The starting design was an antibody Fv modelled against a response regulator receiver domain protein from Roseovarius, where it lay across a helix and the neighbouring strand.

Target sequence: MALSSVLVVEDDPVICVGLEVALSDAGCQSLKSACSYEDALAAINARSFDYCILDLDLGNSFKGPFPNEPEGRRLLAILQSRGVSTVVYSGILDEQRRIRDLDPSVITIDKTEPAQTVIEALGRFKRSNSALA

Starting design: VH: QVQLVQSGAEVKKPGASVKVSCKAFGYTFTNYNIHWVRQAPGQGLEWVGWIDPEDGDTNYAQKFQGRVTMTRDTSISTAYMELSRLRSDDTAVYYCARPLIGSSPSGAFAYWGQGTMVTVSS VL: DIQMTQSPSSVSASVGDRVTIACRASQSISIILNWYQQRPGKAPQLLIYALSRLASGVPSRFSGSGSGTDFTLTINSLQPEDFATYYCQQGLSKPLTFGGGTKLEIK

Co-folded model of the target and the binder:
């Protein structure tokens, strides 16, 4: 049985609860939330995740050596390098467009879409991974 | 089955300390925060704080800051709450509780220990 | 801190009645409100989470509703096993806080 684990990187607790409810409805019981770049990186370094829901706008909590780079984009690159199936859930249209231009394979979902749309996108990864096994 | 099992009742004098344990069964201990909630006799519920068993990070209600210490031992899936400089108004049942999902900010406590009565009397 | 105020502090009702319990937050907590049932001598049990979501195994006669600051737990067709104290709780911000409780007594 493949273990299913989801990382949610989001600093807005109302959005986190919405995603939690949608994940619970989908039968997911393995969830970690991170509200900052530093928390997300610590979580990724501590254990493996199969999936991630990533907000590109993590506020001003980032304090790393590259302050001009959006925290969400830097984290996306790390997640991709670790093979984590990631859905970007963002309200920043320009960043969504830039990510799609750079890598059309990245699933981006605007925050005007309901949390259920994000969960359905994760389900597509799960079905594909099972078919390859 | 998810289960939280707490240590037994304690009787303490004012000024002493108490350490309550909470052993977790049926799930991956490091994936979920452990919260502590107390209930004085005949009273409501009061949140004390949480510990993240993954890294040992803690957050305490301001009322308890400086008197409470939460720790864990991941090798035996056990969380601890220590309360020092006890007063008679610390007499309560102390519960450990696990959230429904992970470290989610929802704070919905799906699983509770059986409670540990701590009595502080001279 | 977000203060949670429950009313009434106690209520008596008969089997089959519809009972409502009110909970008010001192500031908006959106939908991040949970309800617990506590029977005498027992730990609390999660009843409803995220405003209106029933916890596993909770009968459908329980429902939660409300918005922002004003919330209601409703028990339709009250049963003898529903004799308990009910607590609301906000999960939005630390410290997490509970209402003072409502004791439901069955006539």
């Amino acid at each position: 049985m493949a273990l299913s684990s989801v990382l949610v990187v989001e600093d807005d607790p109302v959005i986190c609860v919405g995603l939690e409810v949608a994940l619970s409805d989908a039968g997911c019981q393995s969830l970690k939330s991170a509200c900052s770049y530093e928390d997300a990186l610590a979580a990724i370094n501590a254990r493996s995740f199969d999936y991630c829901i990533l907000d590109l706008d993590l506020g001003n909590s980032f304090k790393g050596p590259f302050p001009n780079e959006p925290e969400g984009r830097r984290l996306l690159a790390i997640l991709q390098s670790r093979g984590v199936s990631t859905v970007v859930y963002s309200g920043i249209l320009d960043e969504q467009r830039r990510i799609r231009d750079l890598d059309p394979s990245v699933i981006t979902i605007d925050k005007t879409e309901p949390a259920q749309t994000v969960i359905e996108a994760l389900g597509r990864f799960k079905r594909s991974n099972s078919a390859l096994a | 089955q998810v289960q939280l099992v707490q240590s037994g009742a304690e009787v303490k004098k004012p000024g002493a300390s108490v350490k309550v344990s909470c052993k977790a069964f049926g799930y991956t201990f490091t994936n979920y925060n452990i919260h502590w909630v107390r209930q004085a006799p005949g009273q409501g519920l009061e949140w004390v704080g949480w510990i993240d068993p993954e890294d040992g990070d803690t957050n305490y209600a301001q009322k308890f800051q400086g008197r409470v210490t939460m720790t864990r031992d991941t090798s035996i899936s056990t969380a601890y709450m220590e309360l020092s400089r006890l007063r008679s108004d610390d007499t309560a049942v102390y519960y450990c509780a696990r959230p429904l999902i992970g470290s989610s900010p929802s704070g919905a406590f799906a699983y509770w220990g059986q409670g540990t009565m701590v009595t502080v009397s001279s | 801190d977000i203060q949670m105020t429950q009313s009434p502090s106690s209520v008596s009702a008969s089997v089959g009645d519809r009972v409502t319990i009110a909970c008010r937050a001192s500031q908006s907590i959106s939908i991040i409100l949970n309800w617990y049932q506590q029977r005498p001598g027992k730990a609390p049990q999660l009843l409803i989470y995220a405003l209106s979501r029933l916890a596993s195994g909770v009968p459908s006669r329980f429902s939660g509703s409300g918005s922002g600051t004003d919330f209601t737990l409703t028990i339709n067709s009250l049963q003898p096993e529903d004799f308990a104290t009910y607590y609301c709780q906000q999960g939005l911000s630390k410290p997490l806080t509970f209402g003072g409780g409502t004791k439901l007594e069955i006539k």

Residues are numbered sequentially along each chain, not by an antibody scheme. In the third heavy-chain loop, Ile101 rested on target Glu20, Ser24 and Leu31, Ser103 hydrogen-bonded to the backbone of target Ser33, and Ser104 and Ser106 to target Glu20. Heavy-chain Asn31, Tyr32 and Asp52 made polar contacts with target Arg47, Gln29 and Lys32, respectively. Light-chain Ser30, Ile32 and Leu92 together covered target Pro13, Val14 and Val17, while light-chain Arg53 reached target Val21 and Asp25. All structures and effects on binding described here came from computation rather than experiment.

## Candidate 1: heavy-chain 101 and 105

Heavy-chain Ile101 to Phe was combined with heavy-chain Pro105 to Thr. The isoleucine had touched target Glu20, Ser24 and Leu31, and the proline target Cys16. The candidate scored above the start and became the working design.

Phe101 kept the isoleucine's contacts and added target Val21, whereas Thr105 found no steady partner. Heavy-chain Ser103 gained contact with target Lys32 and light-chain Ile32 with target Pro13, although heavy-chain Ser104 lost its hydrogen bond. The larger ring plausibly covered the helix better, but neither change was tested alone.

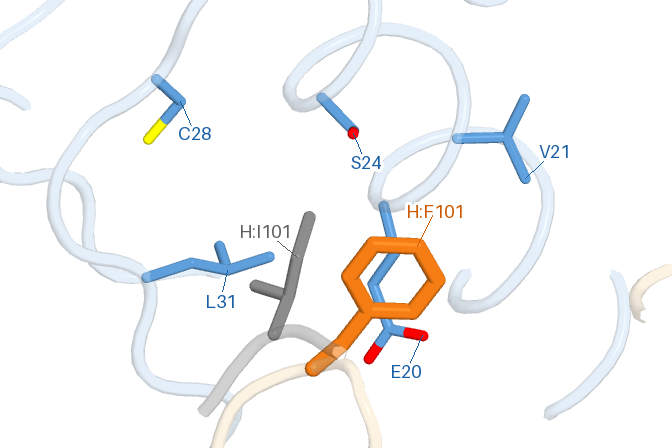
Heavy-chain Ile101 to Phe beside target Glu20, Val21, Ser24 and Leu31, with the old side chain gray, the new one orange and target residues blue. Here and below, any dashes link polar atoms that lie close in one sampled model; the description keeps to bonds found in a majority of the models.

## Candidate 2: heavy-chain 103 and 106

Two heavy-chain serines were changed, Ser103 to His and Ser106 to Leu. The first had contacted target Lys32 and the Ser33 backbone, while the second only grazed target Val17. The pair scored about level with the working design and was not kept.

In a shifted pose, His103 lay against target Lys32, hydrogen-bonded to Arg47 and paired backbone to backbone with Leu31. Leu106 merely brushed the helix. Among other rearrangements, heavy-chain Ser104 regained target Glu20, but heavy-chain Asn31 lost target Arg47 and light-chain Ile32 lost target Val14 and Val17. Gains and losses apparently cancelled.

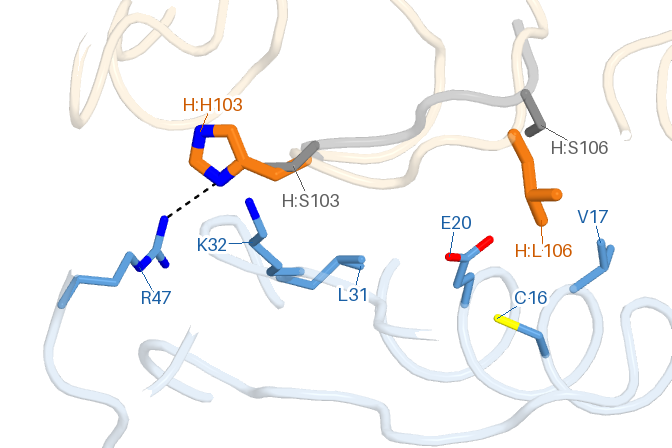
Heavy-chain Ser103 to His and Ser106 to Leu near target Val17, Glu20, Lys32 and Arg47, with the old binder laid onto the new pose.

## Candidate 3: heavy-chain 31

Heavy-chain Asn31 to Asp altered a residue that hydrogen-bonded to target Arg47. The prediction was essentially unchanged, and the working design kept asparagine. Asp31 formed a salt bridge with the same arginine, a gain perhaps offset by the cost of drawing a charged group out of water.

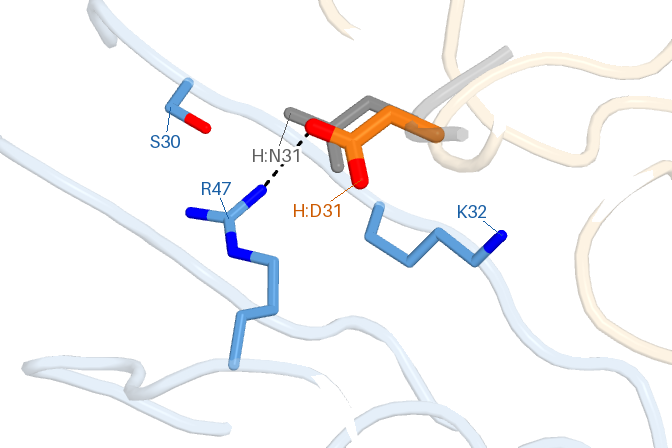
Heavy-chain Asn31 to Asp with target Ser30, Lys32 and Arg47.

## Candidate 4: heavy-chain 54 and light-chain 92

This candidate paired heavy-chain Glu54 to Tyr with light-chain Leu92 to Tyr. In the working design, the glutamate formed a salt bridge with target Lys32 and touched Ala46, and the leucine sat on target Pro13. The candidate came out behind in the prediction and was dropped.

Tyr92 still met target Pro13. Tyr54 leaned on target Arg47, which lost its hydrogen bond to heavy-chain Asn31. Removing a negative charge beside two basic target residues was a likely cost, though the light-chain change may have contributed.

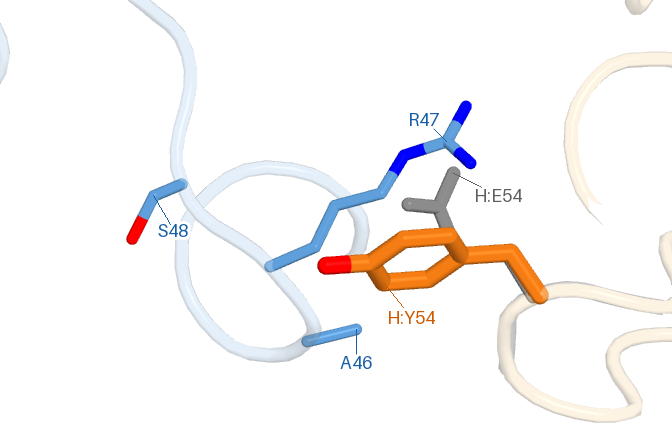
Heavy-chain Glu54 to Tyr near target Ala46, Arg47 and Ser48, with the old binder laid onto the new pose.

## Candidate 5: heavy-chain 101

Heavy-chain Phe101 to Arg replaced the ring that lay against target Glu20, Val21, Ser24 and Leu31. The result was expected to be a far weaker binder, so phenylalanine stayed. No reliable pose emerged from which to read new contacts. Despite the nearby glutamate, a flexible, charged side chain probably suited this partly hydrophobic surface poorly.

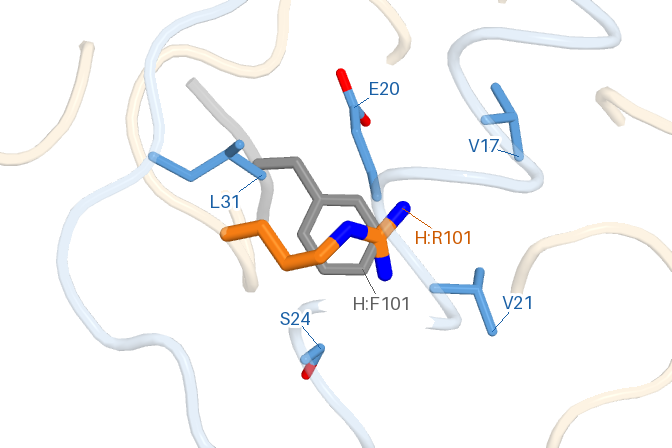
Heavy-chain Phe101 to Arg among target Val17, Glu20, Val21, Ser24 and Leu31.

## Candidate 6: heavy-chain 31

Heavy-chain Asn31 to Ala removed the amide that bonded to target Arg47. It came out neither ahead nor behind in the prediction and was not adopted. Alanine only skimmed target Leu31 and Arg47. Together with the aspartate result, this suggested that the polar contact from position 31 contributed little.

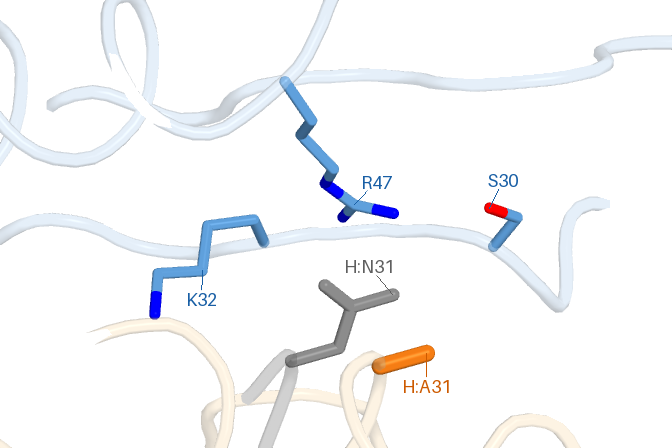
Heavy-chain Asn31 to Ala beside target Ser30, Lys32 and Arg47.

## Candidate 7: light-chain 32

Light-chain Ile32 to Val shortened a side chain spanning target Pro13, Val14 and Val17. Predicted binding stayed about the same, and isoleucine was retained. Valine no longer reached the proline but still covered both target valines, which seemed sufficient on this nonpolar patch.

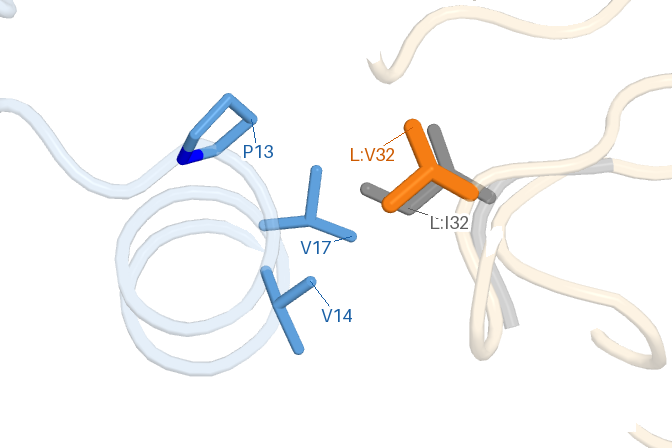
Light-chain Ile32 to Val with target Pro13, Val14 and Val17.

## Candidate 8: light-chain 53

Light-chain Arg53 to Val changed a residue that ran along target Val21 and formed a salt bridge with Asp25. The candidate scored below the working design and was set aside. Valine lost the salt bridge and scarcely reached target Val21. Arginine probably served twice here, its long stem covering a nonpolar residue and its charged tip meeting an acidic one.

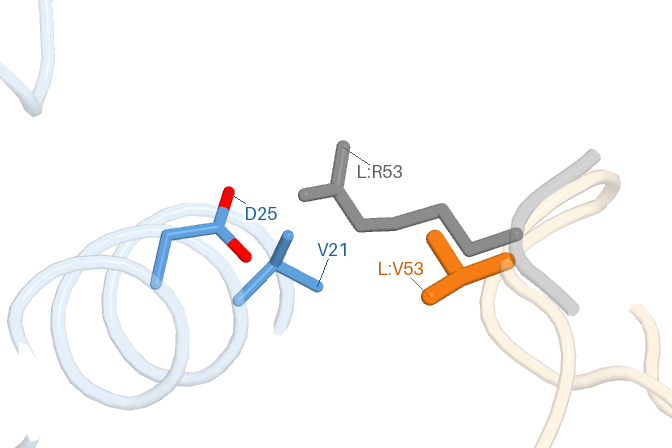
Light-chain Arg53 to Val beside target Val21 and Asp25.

## Candidate 9: heavy-chain 103

Heavy-chain Ser103 to Asn exchanged the residue that touched target Lys32 and hydrogen-bonded to the Ser33 backbone. This candidate came out ahead in the prediction and became the working design. Asparagine preserved both interactions and also packed against target Ser33. Its slightly larger polar side chain appeared to fit the strand more closely without sacrificing the hydrogen bond.

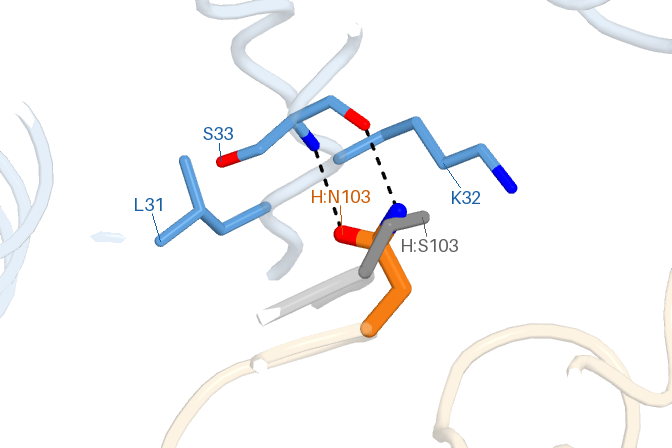
Heavy-chain Ser103 to Asn along target Leu31, Lys32 and Ser33.

## Candidate 10: heavy-chain 103

Heavy-chain Asn103 to His put a ring where the amide had lain against target Lys32 and Ser33, with a hydrogen bond to the latter's backbone. It scored far below the working design, which kept asparagine.

Histidine retained only the contact with target Lys32, suggesting that the ring could not meet the strand in the same geometry. Its neutral showing in candidate 2 had been against serine, with a second change and a shifted pose that offered other hydrogen bonds.

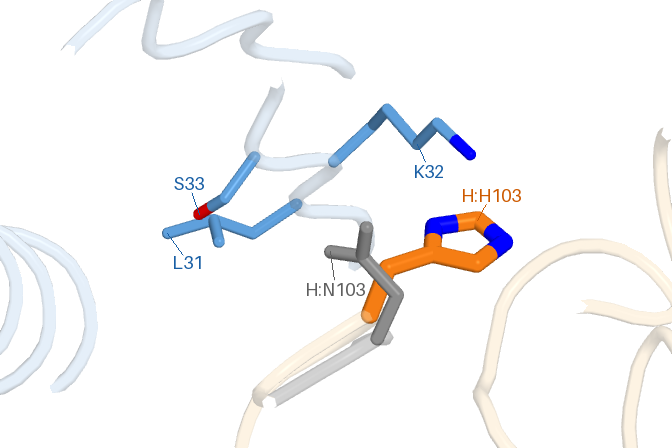
Heavy-chain Asn103 to His along target Leu31, Lys32 and Ser33.

## Candidate 11: heavy-chain 31 and 54

Heavy-chain Asn31 to Asp was joined with heavy-chain Glu54 to Tyr. Asn31 had hydrogen-bonded to target Arg47, and Glu54 by now formed salt bridges with both target Lys32 and Arg47. The combination came out far behind in the prediction and was discarded.

Asp31 paired with target Arg47 and hydrogen-bonded to Ser30, while Tyr54 rested on target Ala46 and Arg47. Because Asp31 alone had been neutral in the previous working design, losing the glutamate's salt bridges was the likelier cause. An acid at position 31 did not appear to substitute.

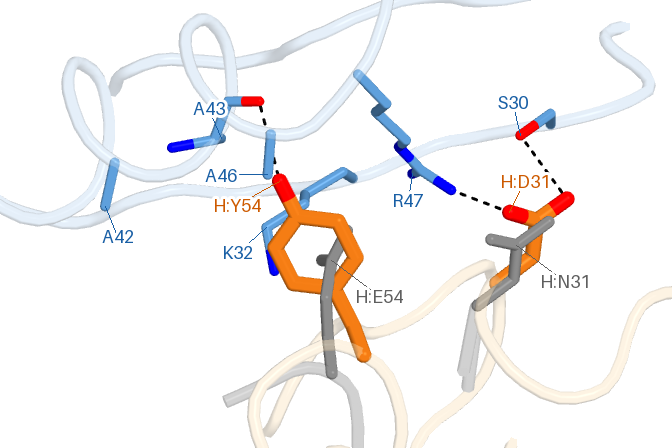
Heavy-chain Glu54 to Tyr and Asn31 to Asp near target Ser30, Lys32, Ala46 and Arg47.

## Candidate 12: heavy-chain 31 and 103

The heavy-chain changes Asn31 to Trp and Asn103 to His replaced the partners of target Arg47 and of target Lys32 and Ser33, respectively. This candidate was expected to be a much weaker binder and was not carried forward.

Trp31 lay against target Ser30 and Arg47, and His103 again touched only target Lys32. Histidine alone had already caused a large drop, so the tryptophan's own effect remained unknown.

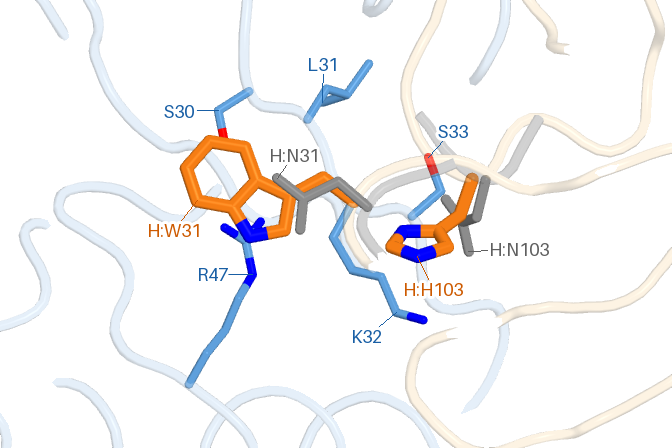
Heavy-chain Asn103 to His and Asn31 to Trp with target Ser30, Lys32, Ser33 and Arg47.

## Candidate 13: heavy-chain 54 and 101

Heavy-chain Glu54 to Val accompanied heavy-chain Phe101 to Asn. The glutamate had bridged target Lys32 and Arg47, and the ring had covered target Glu20, Val21 and Ser24. The candidate scored far below the working design and was rejected. It could not be placed on the target with confidence. Losing charge pairing and hydrophobic cover together was a plausible explanation, but their shares could not be separated.

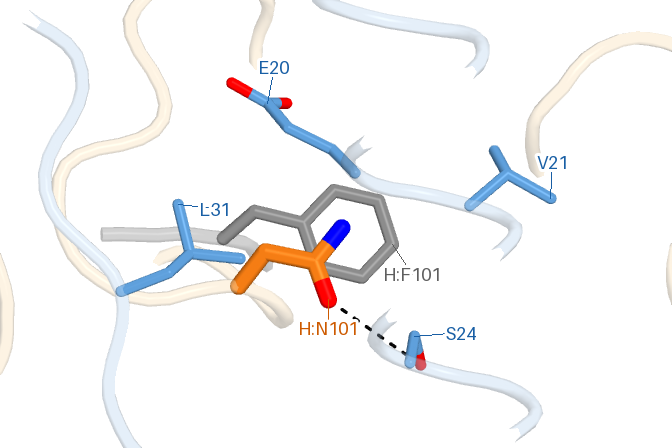
Heavy-chain Phe101 to Asn beside target Glu20, Val21, Ser24 and Leu31.

## Candidate 14: heavy-chain 102 and light-chain 32

Heavy-chain Gly102 to Lys was tested with light-chain Ile32 to His. The glycine had made glancing contact with target Leu31, and the isoleucine had covered target Pro13, Val14 and Val17. In the prediction the pair came out far behind, leaving the working design unchanged.

Without a dependable pose, contacts could not explain the result. Lysine may have crowded the loop, or histidine may have been too polar for the valine patch.

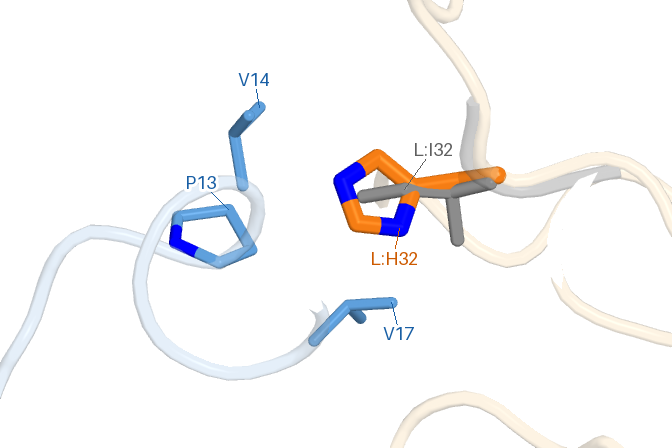
Light-chain Ile32 to His near target Pro13, Val14 and Val17, with the variant laid onto the earlier design's pose.

## The resulting design

The best design overall was candidate 9: VH: QVQLVQSGAEVKKPGASVKVSCKAFGYTFTNYNIHWVRQAPGQGLEWVGWIDPEDGDTNYAQKFQGRVTMTRDTSISTAYMELSRLRSDDTAVYYCARPLFGNSTSGAFAYWGQGTMVTVSS VL: DIQMTQSPSSVSASVGDRVTIACRASQSISIILNWYQQRPGKAPQLLIYALSRLASGVPSRFSGSGSGTDFTLTINSLQPEDFATYYCQQGLSKPLTFGGGTKLEIK

It carried three heavy-chain changes, Ile101 to Phe, Ser103 to Asn and Pro105 to Thr. Its interface was modelled with confidence, and it was expected to be a far stronger binder than the start.

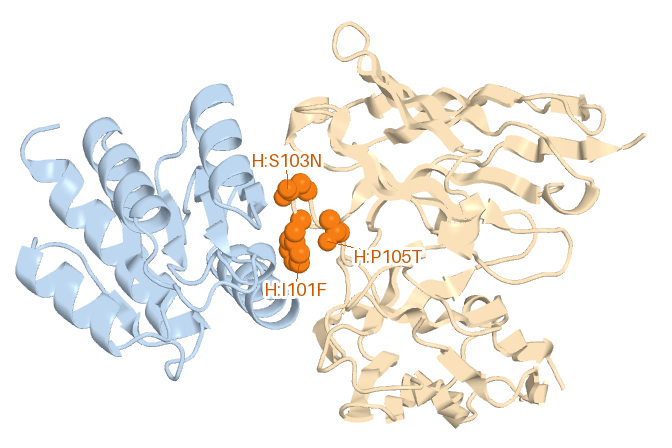
The whole final complex, with the target pale blue, the binder pale orange and side chains that differ from the start as orange spheres.

The predictions favored a binder that covered the target helix with nonpolar side chains and met the flanking charges with opposite ones. On the helix, this meant phenylalanine at heavy-chain 101 and a branched aliphatic residue, isoleucine or valine, at light-chain 32. Along the strand, it meant asparagine at heavy-chain 103, bonded to the backbone of target Ser33. Glutamate at heavy-chain 54 suited target Lys32 and Arg47, alongside the unvaried heavy-chain Asp52, and arginine at light-chain 53 suited target Val21 and Asp25. Heavy-chain 31 tolerated asparagine, aspartate or alanine.

The predictions disfavored arginine at heavy-chain 101, histidine in place of asparagine at heavy-chain 103, and a short nonpolar residue at light-chain 53. Less certainly, because the evidence came from paired changes, they also argued against removing the acid at heavy-chain 54, placing a small polar residue at heavy-chain 101, or combining lysine at heavy-chain 102 with histidine at light-chain 32.